The target is a tetratricopeptide repeat protein from Rhizobium, or possibly one domain of it.

Target sequence: MNAVGYYYQNGIGTKEDQTIARNWFQKAADAGSAAGALNLAWYYENGKDQDQAVAFQYYKKSAELNSASGRFALGRFYDDGLGTAVNRQEAIKWYLRAMDTGYNRAAYRLAFAYDATFSSDNAAENILLAMRQGDRQIADELKAFSPFTRTALKRSLLRRGLYNGPLDDEIDQPLKSALENYAMTYGG

Starting binder sequence: MSEQAKAYKEFGSMILGFYKKSKFKDKDFFKELFESSQETAEELGIDIEEEVQELEEAFDEAMQ

None of these binders has been made or assayed; all structures and binding effects are predictions.

## Candidate 1: F18Y+F29N

The starting design is the first baseline. Binder F18, on helix 1, rests against target W42 and N46, while F29, on helix 2, sits among target W42, Y59, S69 and Y103. The prediction for F18Y+F29N: a far worse binder.

Y18 keeps its neighbours and adds a hydrogen bond to the N46 backbone. N29 hydrogen-bonds to S69 but loses the aromatic contacts. A small amide probably fills this site poorly, although the two edits cannot be judged separately.

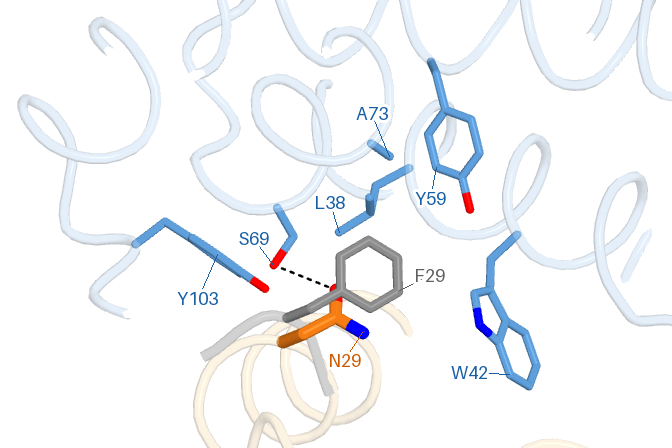
F29N, with the old side chain in gray, the new in orange, and target residues including W42, Y59, S69 and Y103 in blue. These views use one predicted model apiece and draw its polar contacts as dashes; only those that persist from model to model count as bonds in the text.

## Candidate 2: E3H+L16Y

On helix 1, binder E3 lies near the similarly charged target E16, and binder L16 has no steady contact. Binding after E3H+L16Y is predicted to be reduced.

H3 meets target I20 and Y16 reaches target Y8, while the backbone of binder S37 loses its hydrogen bond to target N39. These contacts do not clearly explain the decline.

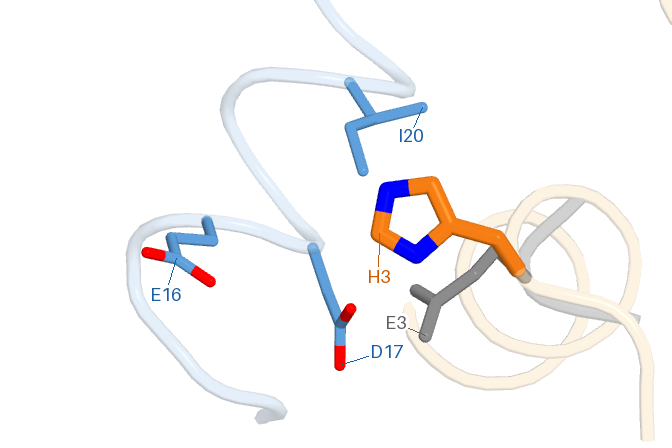
E3H beside target E16, D17 and I20.

## Candidate 3: F11L+E32Q

Binder F11, on helix 1, touches target A21, F25, N39, W42 and Y43. Binder E32, on helix 2, leans on target L38 and hydrogen-bonds to S67 and S69. When it comes to F11L+E32Q, modelled binding gets much worse.

L11 reaches only F25, and Q32 keeps L38 and S69 but loses S67. The likelier problem is that leucine cannot span the space the aromatic ring fills, though neither edit is isolated.

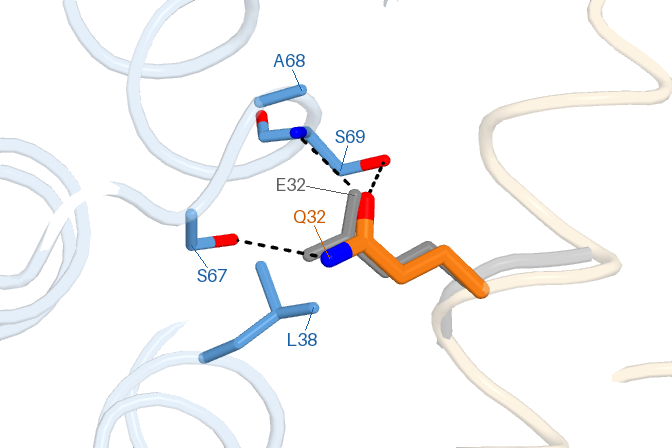
E32Q with target L38, S67, A68 and S69.

## Candidate 4: Y8F+T40I

Binder Y8, on helix 1, and T40, on helix 2, both touch target W24, and T40 also meets target F25. As a result of Y8F+T40I, predicted affinity increases, and this candidate becomes the baseline.

F8 stays on W24, while I40 adds target A28 and A35, although several binder contacts with target N39 disappear. Isoleucine plausibly suits this nonpolar patch better than threonine does, but removing the hydroxyl at position 8 may also contribute.

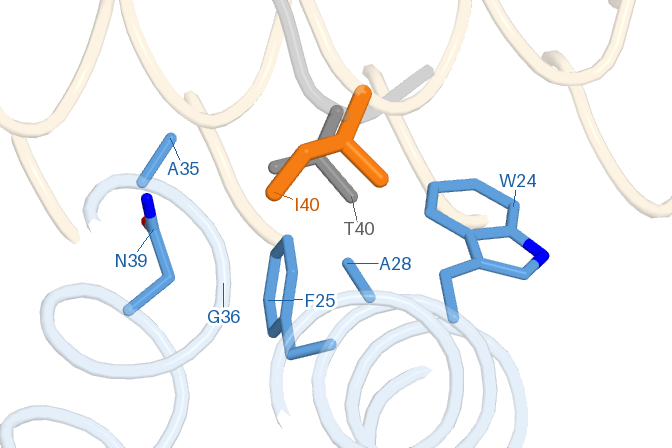
T40I among target W24, F25, A28 and A35.

## Candidate 5: F11W+M14K

In the new baseline, binder F11 contacts target A21, F25 and W42. One turn along, binder M14 contacts target I12, Q18 and W42. F11W+M14K gives a better binder in the prediction, and both edits carry forward.

W11 retains the old contacts, reaches target Y43 and hydrogen-bonds to target N39. K14 keeps Q18 and W42, and binder loop residue F24 gains target R105 and Y108. Tryptophan offers a broader ring and an NH donor, which seems to suit an aromatic site with a polar edge. The lysine's share is unknown.

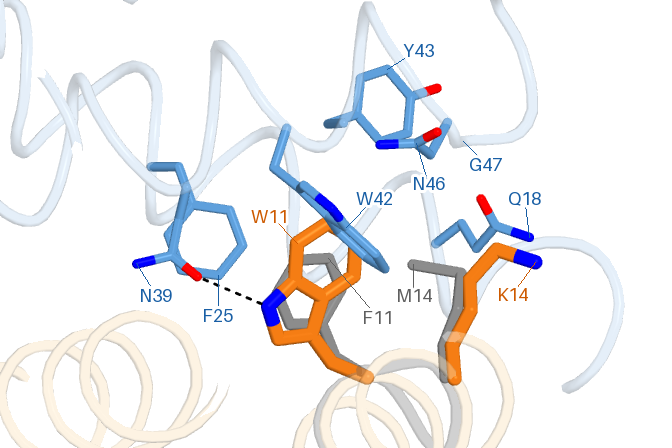
F11W+M14K with target Q18, F25, N39, W42 and Y43.

## Candidate 6: Q4V+E32H

Binder Q4, early in helix 1, lies against target W24 and hydrogen-bonds to it. Binder E32 still engages target L38, S67 and S69. After Q4V+E32H, computed binding is reduced.

V4 touches W24 without the hydrogen bond, and H32 retains only S69. Binder F24 also loses its packing against target R105 and Y108. The missing bond to W24 or an awkward fit of the histidine ring could be responsible.

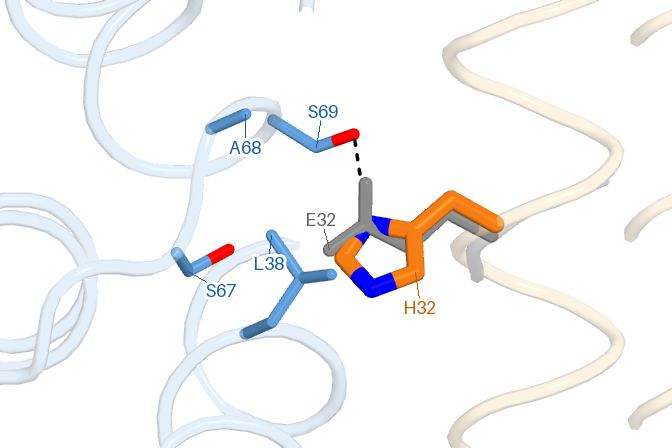
E32H next to target L38, S67 and S69.

## Candidate 7: I15L+L33A

Binder I15, on helix 1, touches target W42, and binder L33, on helix 2, fits against target L38, N39 and W42. With I15L+L33A, predicted binding gets far worse.

L15 still meets W42, but A33 makes only a backbone hydrogen bond to N39. Cutting leucine down to a methyl group probably leaves a cavity in the interface, although I15L may add to the loss.

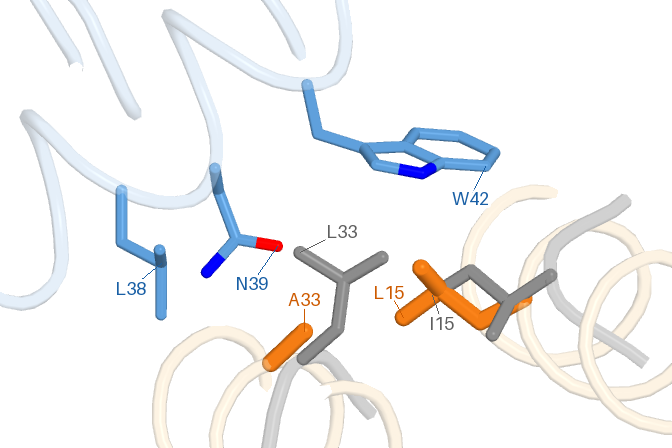
I15L+L33A around target L38, N39 and W42.

## Candidate 8: F30Y+S37T

On helix 2, binder F30 touches target W42 and binder S37 touches target F25. As a result of F30Y+S37T, expected affinity decreases sharply.

Both new residues keep those partners, while binder F24 loses target R105 and Y108. The local contacts offer no explanation. Threonine's extra methyl might crowd the site, or tyrosine's hydroxyl might be costly to bury.

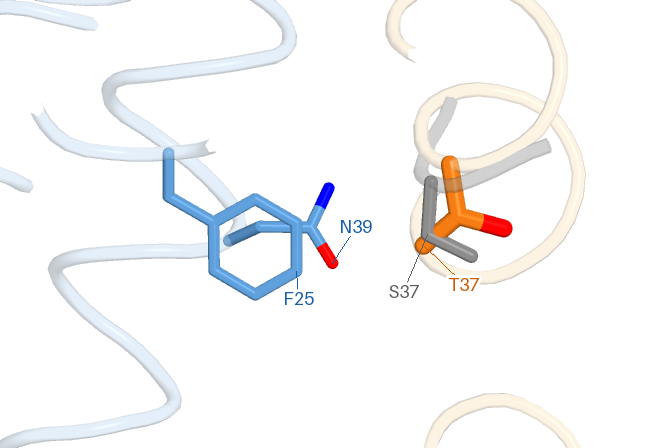
S37T beside target F25 and N39.

## Candidate 9: E32L

This edit alone replaces the binder glutamate that touches target L38 and hydrogen-bonds to S67 and S69. The prediction for E32L: essentially no change in binding, so the baseline keeps E32.

L32 only grazes S69. The glutamate's hydrogen bonds apparently bring little net benefit, perhaps because they replace equally good bonds to water. Their loss is therefore unlikely to explain candidates 3 and 6.

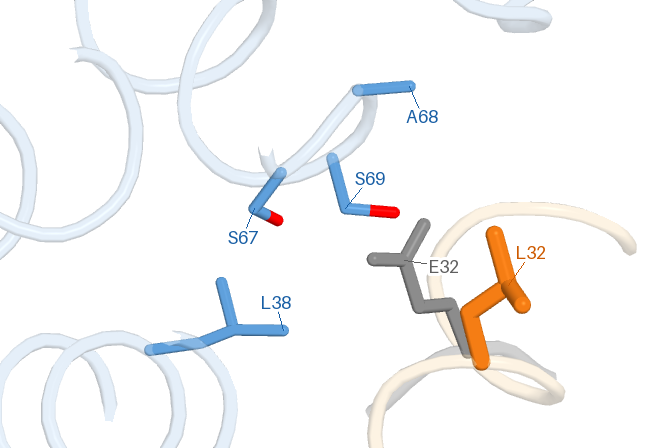
E32L near target L38, S67 and S69.

## Candidate 10: S37A

Binder S37, which rests on target F25, now loses its hydroxyl. Binding after S37A is predicted to improve, and the edit joins the baseline.

A37 keeps the F25 contact, and the backbone of binder L33 regains a hydrogen bond to target N39. Alanine is small, nonpolar and favors helices, so it may let helix 2 settle more closely against the target.

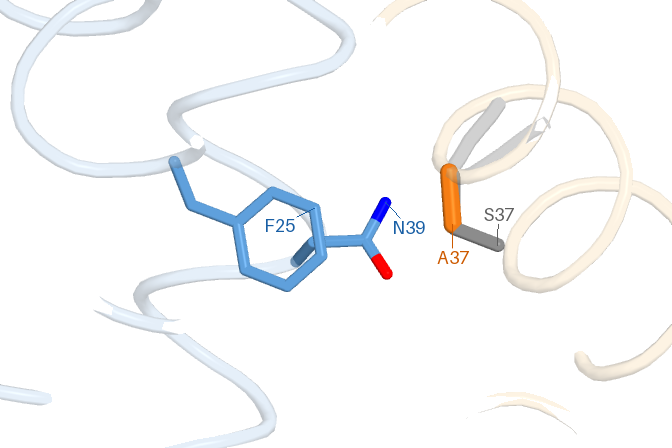
S37A with target F25 and N39.

## Candidate 11: D28E

Binder D28, near the start of helix 2, touches target Y103 and hydrogen-bonds to the backbone of target N104. When it comes to D28E, modelled binding stays about where it was, and D28 is retained.

E28 makes the same contacts, suggesting that this target loop accommodates either length of acidic side chain.

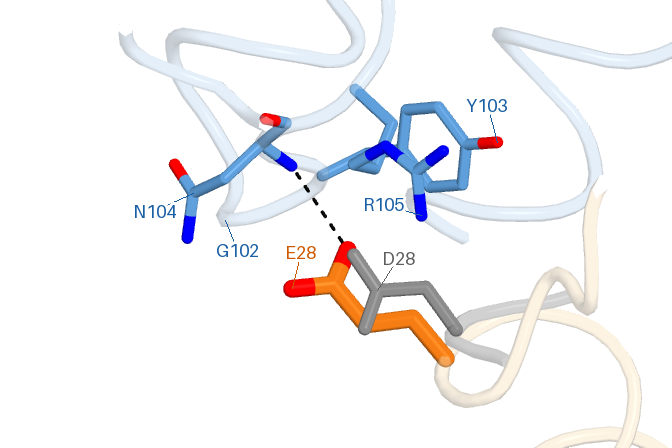
D28E alongside target G102, Y103, N104 and R105.

## Candidate 12: I40H

Binder I40 covers target W24, F25, A28 and A35. As a result of I40H, predicted affinity falls steeply.

H40 keeps W24 and A28 and hydrogen-bonds to the W24 backbone, but loses F25 and A35. Binder Q4 also loses its bond to W24. A flat, polar ring seems a poor substitute for aliphatic packing here, even with a new hydrogen bond.

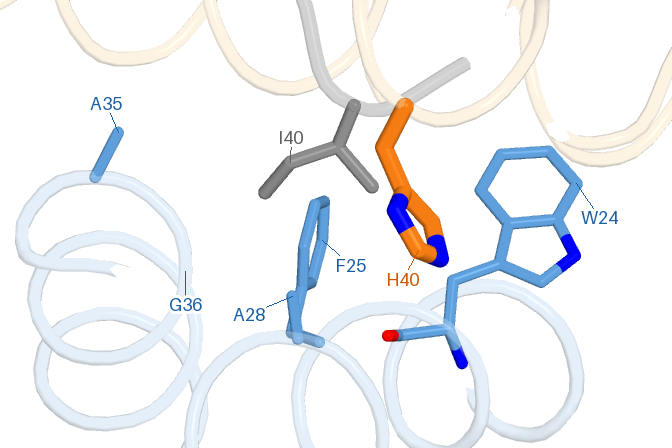
I40H among target W24, F25, A28 and A35.

## Candidate 13: E10H+L33M

Binder E10, on helix 1, touches target D17 despite their shared negative charge. Binder L33 contacts target L38, N39 and W42. E10H+L33M yields a worse binder in the prediction.

H10 stays against D17 without the like-charge pairing. M33 keeps leucine's neighbours but loses the backbone bond to N39, and binder F30 loses W42. The more flexible methionine may fit less well, outweighing any electrostatic relief, but either edit could be at fault.

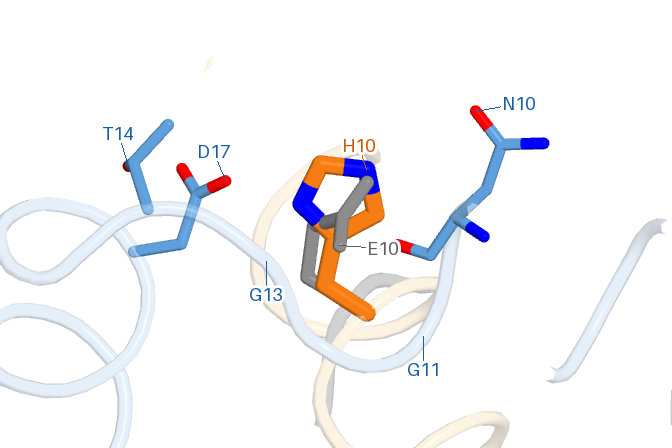
E10H near target G13, T14 and D17.

## Candidate 14: I40V

Binder I40, on the patch formed by target W24, F25, A28 and A35, is shortened by one carbon. Computed binding after I40V is about unchanged, and the baseline keeps isoleucine.

V40 reaches the same residues, although binder S36 loses a hydrogen bond to target N39. Branched, nonpolar character appears to matter more here than exact length.

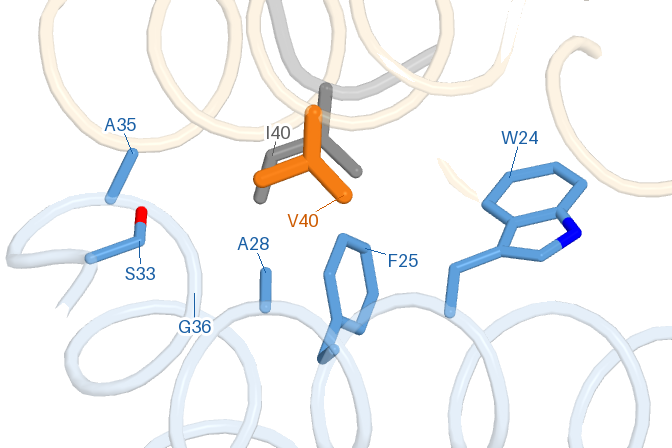
I40V with target W24, F25, A28 and A35.

## Candidate 15: A7I+A37V

Binder A7, on helix 1, sits against target D17, I20 and W24, and binder A37 against target F25. With A7I+A37V, predicted binding gets much worse.

I7 keeps the same neighbours, but V37 only brushes F25 and N39. Target W24 loses its bond to binder Q4 and its contact with binder I40. One or both of the bulkier side chains probably wedge the surfaces apart.

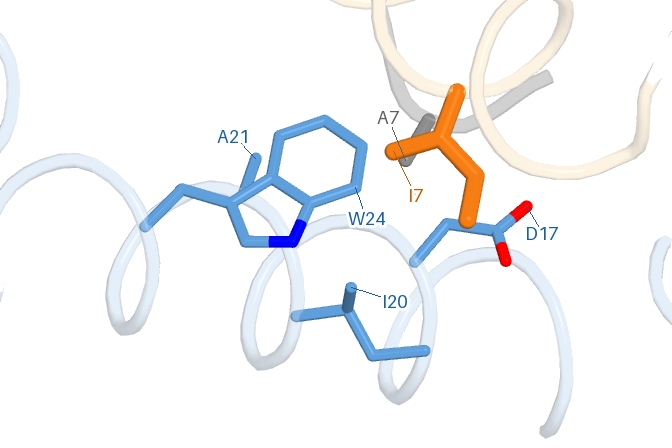
A7I beside target D17, I20, A21 and W24.

## The final design and what the target wants

The best design is candidate 10, which carries Y8F+F11W+M14K+S37A+T40I. It is predicted to bind far better than the start, and its interface is modelled with confidence.

Final binder sequence: MSEQAKAFKEWGSKILGFYKKSKFKDKDFFKELFESAQEIAEELGIDIEEEVQELEEAFDEAMQ

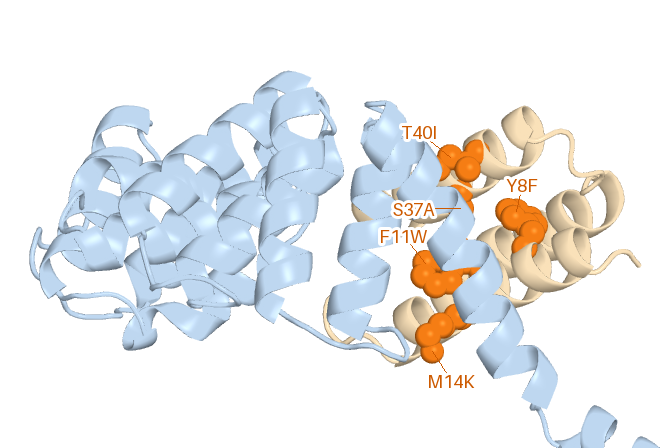
The final complex, with the target in pale blue, the binder in pale orange and the side chains that differ from the start as orange spheres.

The predictions favor a closely fitted, largely nonpolar face over target W24, F25 and W42. That means a large aromatic at binder position 11, phenylalanine at 29 and leucine at 33, all inferred from paired edits. Single edits support isoleucine or valine at 40 and alanine at 37. F8 and K14 belong to improved pairs, but their own contributions are unresolved.

The binder's acidic positions seem more tolerant, with 28 accepting glutamate and 32 accepting leucine. The predictions disfavor histidine at 40, as well as candidates that shrink 11, 29 or 33 or put branched side chains at 7 or 37. Above all, they favor preserving nonpolar packing over trading it for a hydrogen bond.